Our starting design is a nanobody set against a toxin from Alphaproteobacteria.

The target sequence: MAEYRLSERTRADLIDIYDFTESRFGKYQAEAYYAGLIRSFGLLADFPLIGQQVDELAAGYRRFRFQSHLIFYTVQPDHVEIRAILHGAQDIRPQLFD

The starting nanobody: EVQLQASGGGFVQPGGSLRLSCAASGSIFSYDRWGWFRQAPGKEREFVSAIIDSPDAISYYADSVKGRFTISRDNSKNTVYLQMNSLRAEDTATYYCAPLDLIGAANGYGYWGQGTQVTVSS

Modelled complex:
Amino acid sequence: MAEYRLSERTRADLIDIYDFTESRFGKYQAEAYYAGLIRSFGLLADFPLIGQQVDELAAGYRRFRFQSHLIFYTVQPDHVEIRAILHGAQDIRPQLFD
Amino acid sequence: EVQLQASGGGFVQPGGSLRLSCAASGSIFSYDRWGWFRQAPGKEREFVSAIIDSPDAISYYADSVKGRFTISRDNSKNTVYLQMNSLRAEDTATYYCAPLDLIGAANGYGYWGQGTQVTVSS
Repeated sequence: MAEYRLSERTRADLIDIYDFTESRFGKYQAEAYYAGLIRSFGLLADFPLIGQQVDELAAGYRRFRFQSHLIFYTVQPDHVEIRAILHGAQDIRPQLFD
Repeated sequence: EVQLQASGGGFVQPGGSLRLSCAASGSIFSYDRWGWFRQAPGKEREFVSAIIDSPDAISYYADSVKGRFTISRDNSKNTVYLQMNSLRAEDTATYYCAPLDLIGAANGYGYWGQGTQVTVSS
């Protein structure tokens, strides 16, 4: 079963990414970027093990890149849970996943 | 119409090497995220390797192939490669390439194209 679910934190991250992209680059770019993130979630649902394991950041987490962002997720028995979406240029530390 | 052509498969002994190539026609090669997948008879298609070219190139590998396979991309030739070393019988499968943006749960069918057969047997 190919299914993904978004954590509450991820929903907030998506809003922040959309708002930033729209304010900086316009509505078309924000919509295109958002659609690309959604396609990435679908891909991860079909191939849950594609992302890199990053247990050193948070136990059970995997990381997968989309453009300037890193999608963090965990594999569940019947779905993938998208946990956070962080910009790749920031200093990503374990405390971000508390 | 999307056209993908994987090639370079063949019959090889355990421990041998093969290099697979993935060529795409039209504008499809402009996608920045590409993957190799494989399917053995009676099994589900599984992830092998991926390369994401933007902003910097990064590669992903299934645990079963890490250290043995290397994915690469040559934009001057519009081709994605999979170098397969130290081949094992369990690597026997049909290998497919695809842009990652054209597969996944949100797309009801993938653009897998024709695969190339790799057979590893003594």

Numbering runs sequentially along each chain, not by an antibody scheme. All structures and binding effects here are computed, not measured, and may be mistaken.

The nanobody's CDR2 lies against a target strand, with Ile52, Pro55 and nearby framework Tyr60 gathered around target Phe64 and Arg65. CDR3 meets a helix, where binder Leu100 and Ile103 touch target Leu43 and binder Asp101 pairs with target Arg39. From CDR1, Arg33 reaches target Ser40 and Phe66. The framework's Phe37, Phe47 and Trp112 surround the target's own Phe47.

## Ile52Leu and Ala105His

Binder Ile52 rests on target Phe64 and Arg65, while Ala105 in CDR3 makes a backbone hydrogen bond to target Asp46. Changing both is predicted to improve binding, and this variant becomes the template, the design we build on.

Those contacts persist, and His105 reaches target Met1. Binder Ser54 and Asp56 gain backbone hydrogen bonds to target Arg65, and Ile58 settles against it. Leucine may seat CDR2 better, but we cannot credit either change alone.

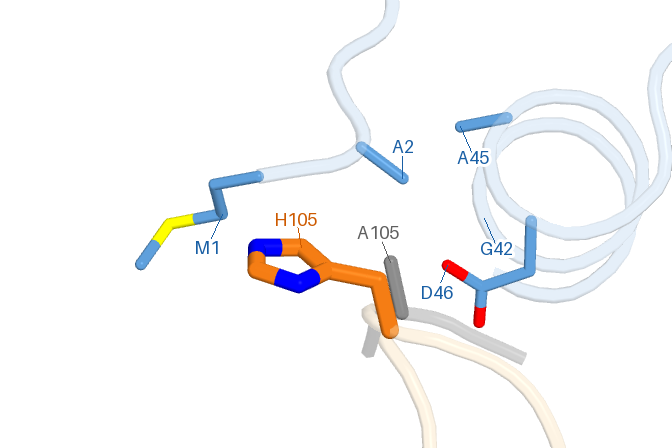
Ala105His near target Met1, Gly42 and Asp46, with the old side chain gray, the new one orange and target residues blue. In every panel, a dashed line is a polar contact in that particular model; the text counts only contacts that most of the models share.

## Asp101Val

In CDR3, Asp101 leans on target Arg39 and forms a salt bridge with it. Valine here is predicted to destabilize the complex severely. No reliable pose emerges, plausibly because a hydrocarbon side chain cannot answer the arginine's charge.

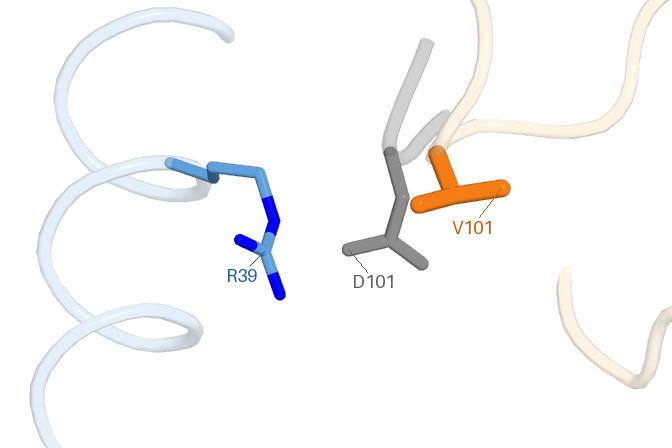
Asp101Val beside target Arg39.

## Arg33Glu

Binder Arg33 hydrogen-bonds to target Ser40 and lies on Phe66, close to the like charge of target Arg39. With the charge reversed, we expect a much weaker binder. Its placement becomes uncertain, suggesting that arginine's reach and hydrogen bonding outweigh any repulsion.

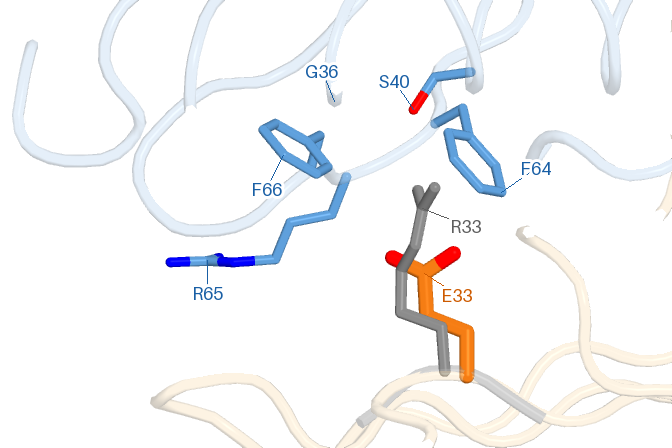
Arg33Glu near target Ser40 and Phe66.

## Asp32Ser and Asp101Ile

Asp32 in CDR1 only grazes target Gln67, whereas Asp101 holds the salt bridge to target Arg39. The pair of changes is predicted to impair binding badly, leaving no dependable pose. Given the valine result, the missing charge at 101 could suffice; the serine's effect is unknown.

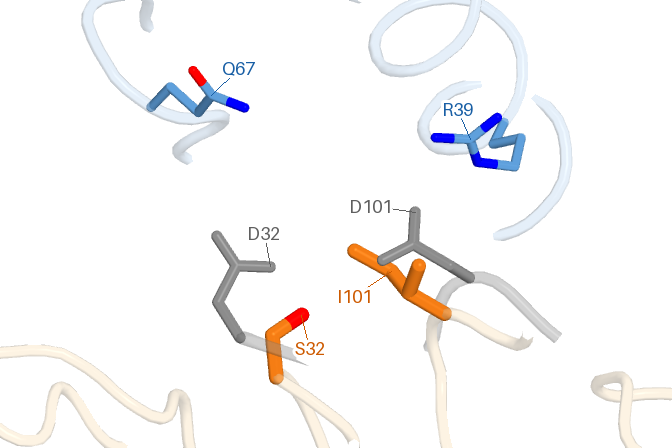
Asp32Ser and Asp101Ile with target Gln67 and Arg39.

## Pro55Ser and Tyr109His

Binder Pro55 sits against target Arg65 and Gln67, and Tyr109 in CDR3 has no lasting contact. This variant is expected to be a far weaker binder.

Neither new residue engages the target, and binder Ser54 and Asp56 lose their backbone bonds to target Arg65. Proline's rigid ring may shape the loop, though the histidine could also contribute.

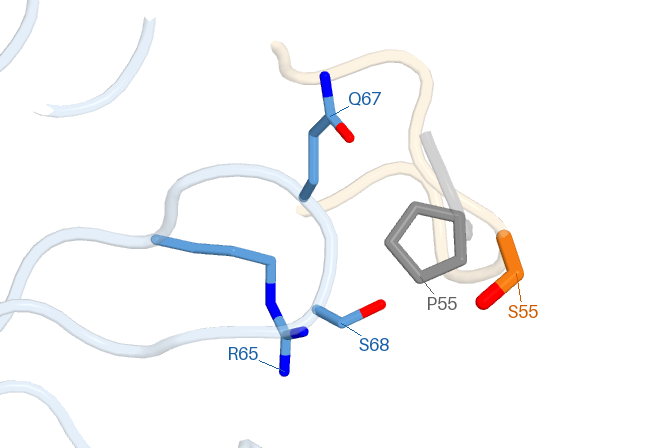
Pro55Ser near target Arg65, Gln67 and Ser68.

## Asp56Glu

Asp56 in CDR2 hydrogen-bonds to target Arg65 through its backbone. Lengthening it to glutamate leaves predicted binding essentially unchanged, so the template stays. The bond survives, as we might expect of a backbone contact, and binder His105 picks up target Ala2 without evident benefit.

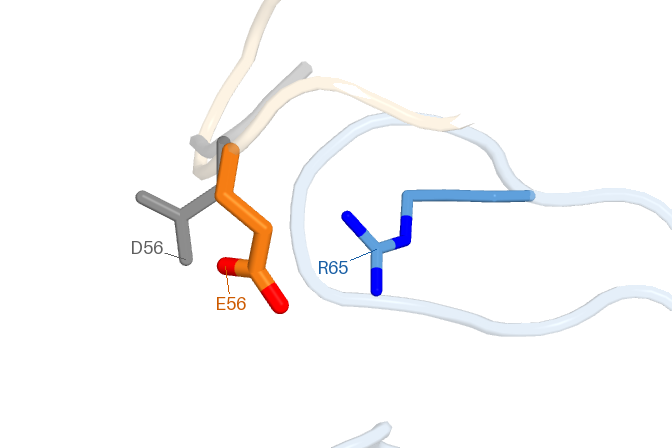
Asp56Glu beside target Arg65.

## Gly104Ile and Asn107Asp

In CDR3, Gly104 just brushes target Asp46, and Asn107 rests on target Arg39. Together, these changes are predicted to destabilize the complex.

Ile104 touches target Arg39, Gly42 and Leu43, but Asp107 finds no steady partner, and binder His105 loses its bond to target Asp46. Perhaps the added bulk shifts the loop, although either change could be responsible.

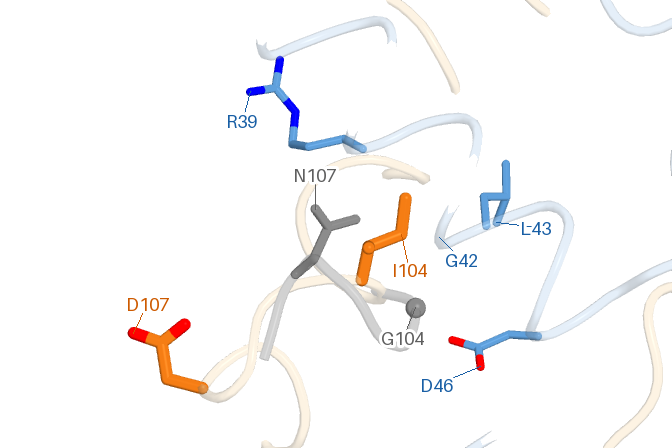
Gly104Ile and Asn107Asp with target Arg39, Gly42, Leu43 and Asp46.

## Ile58Asp

Binder Ile58 lies along target Arg65. What if we offer that arginine an acid? The result is expected to be a weaker binder.

Asp58 does form a salt bridge, and binder Tyr60 reaches target Gln52. However, binder Ser54 loses its backbone bond and Pro55 leaves target Arg65 and Gln67. One charge pair apparently cannot replace the loop's fit.

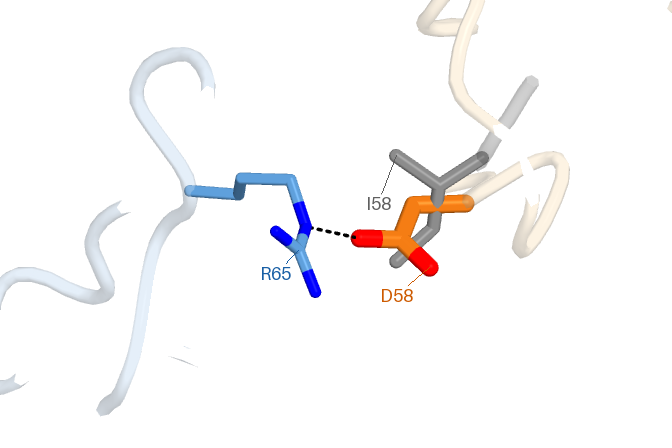
Ile58Asp beside target Arg65.

## Arg33Tyr

We return to binder Arg33, which contacts target Ser40 and Phe66. Tyrosine is predicted to impair binding sharply, and the model cannot place the nanobody with confidence. A stiff ring probably cannot reproduce both contacts of the long, flexible arginine.

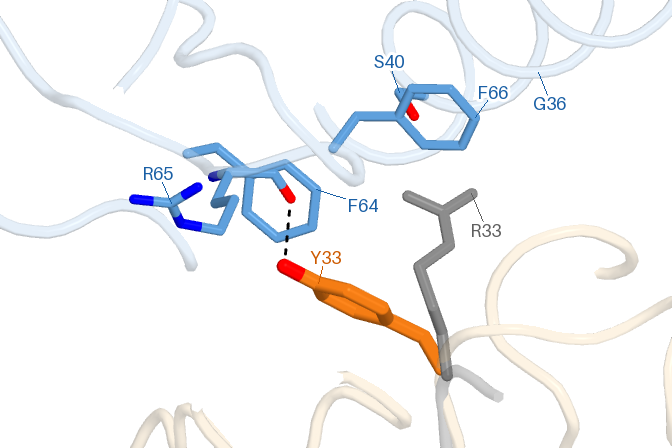
Arg33Tyr near target Ser40 and Phe66.

## Ala50Leu

Ala50 in CDR2 makes only glancing contact with target Ile50. Enlarging it to leucine is predicted to destabilize the complex greatly. No trustworthy pose remains, so the reason is uncertain, but there may be little room here.

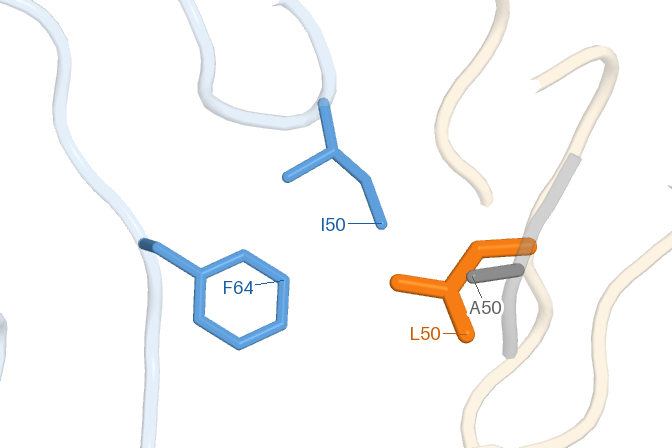
Ala50Leu near target Ile50 and Phe64.

## Ser54Tyr

Ser54 in CDR2 holds target Arg65 by a backbone hydrogen bond. With tyrosine, we expect a stronger binder, and this becomes the new template.

The bond remains, Tyr54 lies against target Gln67, and binder Asp56 gains a salt bridge to target Arg65. The ring seems to add contact surface while preserving the loop's fit.

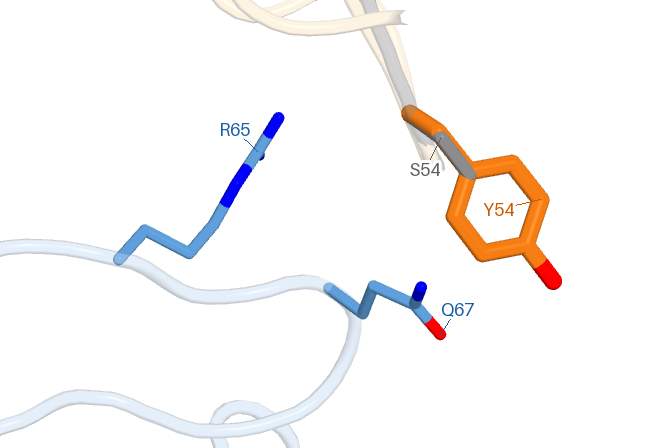
Ser54Tyr with target Arg65 and Gln67.

## Leu52Ile and Asn107Ser

Binder Leu52 touches target Phe64 and Arg65, while Asn107 has no steady partner in this template. A large loss of binding is predicted for the double change.

Ile52 keeps only Phe64, Ser107 stays unengaged, and binder Asp101 no longer lies against target Arg39. Leucine's branching may suit the strand better, but again the two effects are entangled.

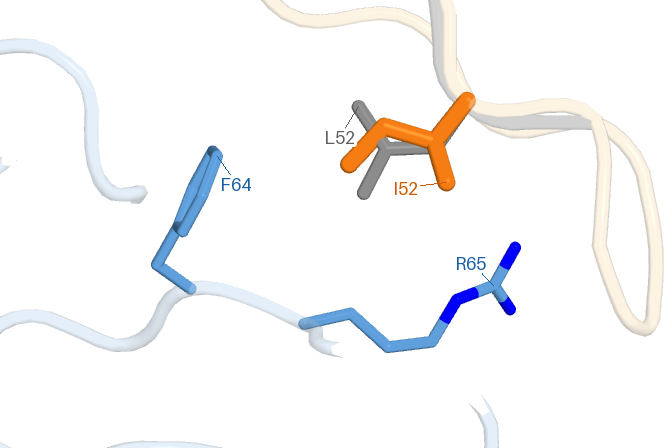
Leu52Ile with target Phe64 and Arg65.

## Tyr54His and Ile58Gln

Binder Tyr54 bonds to target Arg65 and covers Gln67, and Ile58 flanks the same arginine. Replacing both is predicted to impair binding heavily.

The new residues scarcely reach the target, binder Pro55 loses its contacts, and Asp56 loses its backbone bond. These more polar side chains may support the loop poorly, though we cannot divide the blame.

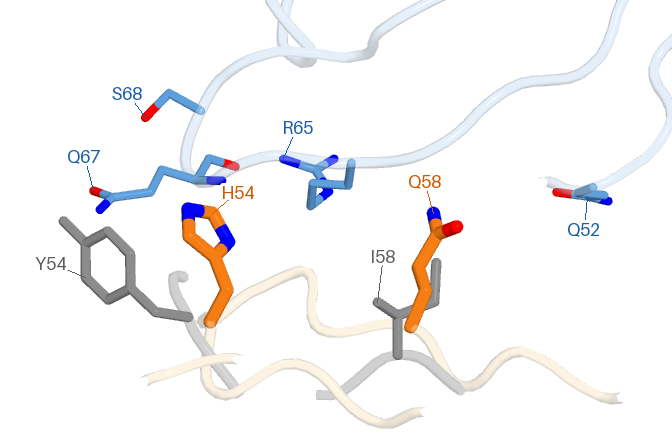
Tyr54His and Ile58Gln near target Gln52, Arg65 and Gln67.

## Asp101Phe

Here an aromatic ring replaces binder Asp101, the partner of target Arg39. This variant is expected to be a much weaker binder, and it has no convincing pose. Rings can stack on arginine, but that seems no substitute for this salt bridge.

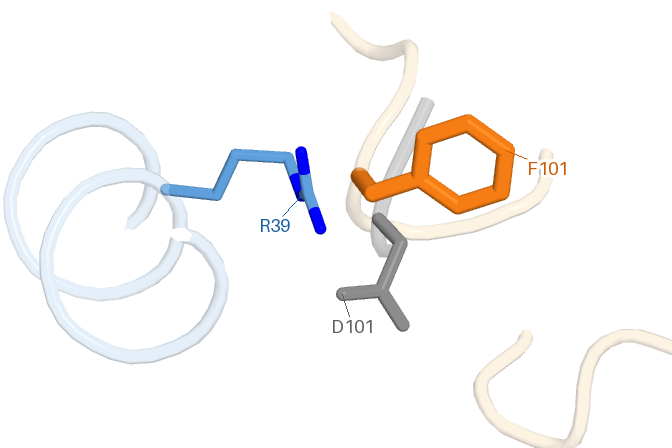
Asp101Phe beside target Arg39.

## Pro55Trp and Asp56Gln

Binder Pro55 touches target Arg65 and Gln67, and Asp56 holds Arg65 by both backbone bond and salt bridge. The changes are predicted to destabilize the complex substantially.

Both positions disengage, and binder Tyr54 loses its backbone bond. Added bulk, lost rigidity and lost charge could each unseat the loop.

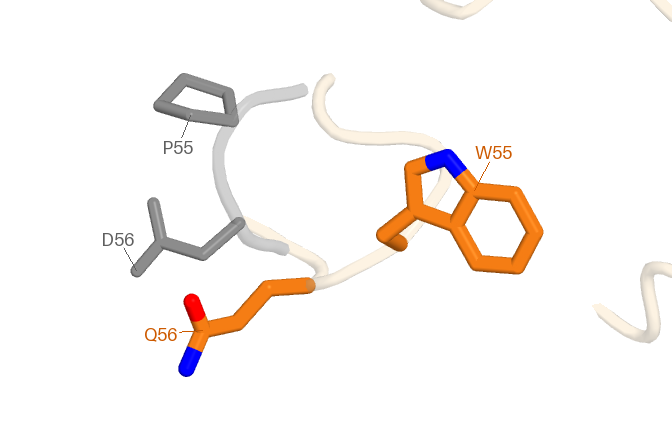
Pro55Trp and Asp56Gln, with the old binder overlaid on the new pose and no target residue close enough to draw.

## Asp101Ser

Next, small, polar serine replaces binder Asp101 opposite target Arg39. It is predicted to impair binding greatly.

Ser101 hardly reaches the arginine, and new contacts from binder His105 to target Met1 and Gly42 do not compensate. With polar, aliphatic and aromatic replacements all faring poorly, the negative charge looks decisive.

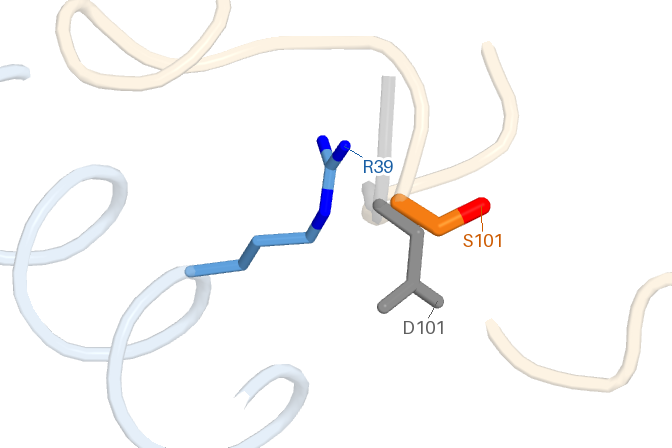
Asp101Ser beside target Arg39.

## Ile58Trp

Binder Ile58, resting on target Arg65, now becomes tryptophan. We expect a far weaker binder.

Trp58 still touches the arginine, but binder Tyr54 loses its backbone bond and Asp56 its salt bridge. As with aspartate here, a local contact apparently comes at the neighbors' expense.

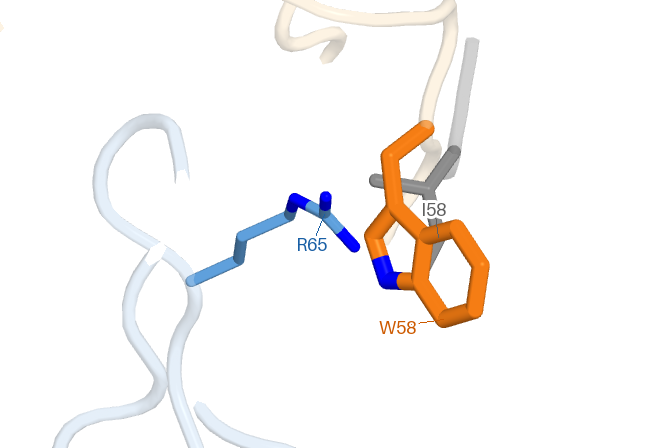
Ile58Trp beside target Arg65.

## Arg33Tyr and Leu52Phe

Binder Arg33 contacts target Ser40 and Phe66, and Leu52 contacts target Phe64 and Arg65. Making both aromatic is predicted to destabilize the complex severely, and no firm pose results. Arg33Tyr alone did likewise on an earlier template, so we learn little about phenylalanine at 52.

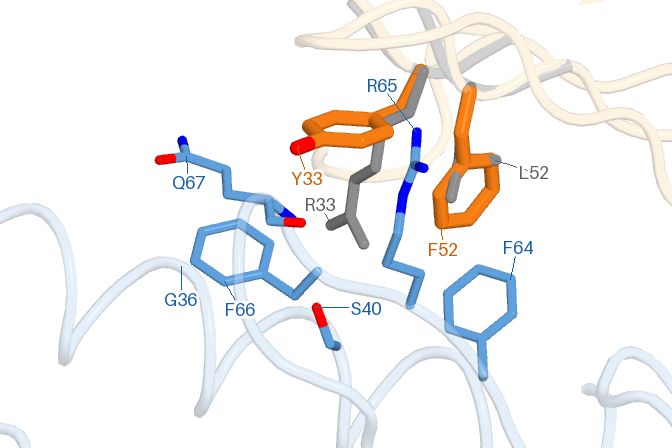
Arg33Tyr and Leu52Phe, overlaid on the earlier design's pose, near target Ser40, Phe64, Arg65 and Phe66.

## Pro55Arg

This time binder Pro55, lying against target Arg65 and Gln67, changes alone. Arginine is predicted to impair binding.

Arg55 finds no stable contact. Binder Tyr54 gains contacts along target Arg65, Phe66 and Gln67, but its backbone bond to Arg65 disappears, as do both links from binder Asp56. Every variant lacking this proline loses those backbone bonds, suggesting that it sets the loop's shape.

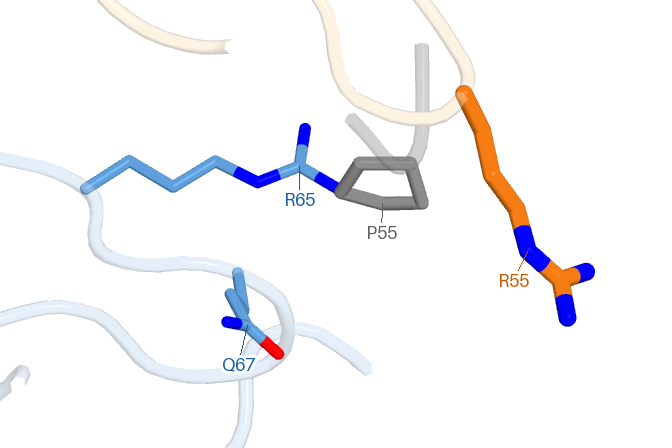
Pro55Arg near target Arg65 and Gln67.

## What the target wants

The best design carries Ile52Leu, Ser54Tyr and Ala105His. It is expected to be a much stronger binder than the start, and its interface is modelled with confidence.

Its sequence: EVQLQASGGGFVQPGGSLRLSCAASGSIFSYDRWGWFRQAPGKEREFVSAILDYPDAISYYADSVKGRFTISRDNSKNTVYLQMNSLRAEDTATYYCAPLDLIGHANGYGYWGQGTQVTVSS

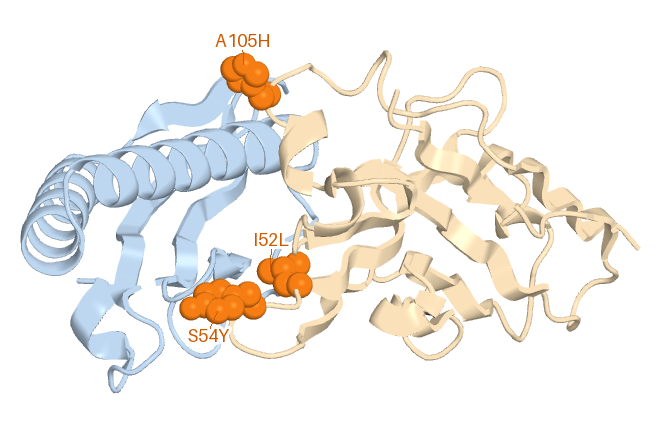
The final complex, with the target pale blue, the binder pale orange and side chains differing from the start as orange spheres.

The predictions favor an acid at binder position 101 for target Arg39, and arginine at 33 for target Ser40 and Phe66. Around target Arg65, they favor a closely fitted CDR2: leucine at 52, tyrosine at 54, proline at 55, an acid at 56 and a medium-sized hydrophobic isoleucine at 58. His105 accompanies a predicted gain, but its own contribution is unresolved.

The nanobody's aromatic framework contacts with target Phe47, Ile50 and Phe64 persist throughout the successive templates, as do Leu100 and Ile103 against target Leu43, though none is tested by a change.

The predictions argue against removing the charge at binder position 33 or 101, adding bulk at 50 or 58, and replacing Pro55. Above all, they disfavor new contacts that cost CDR2 its backbone hydrogen bonds to target Arg65.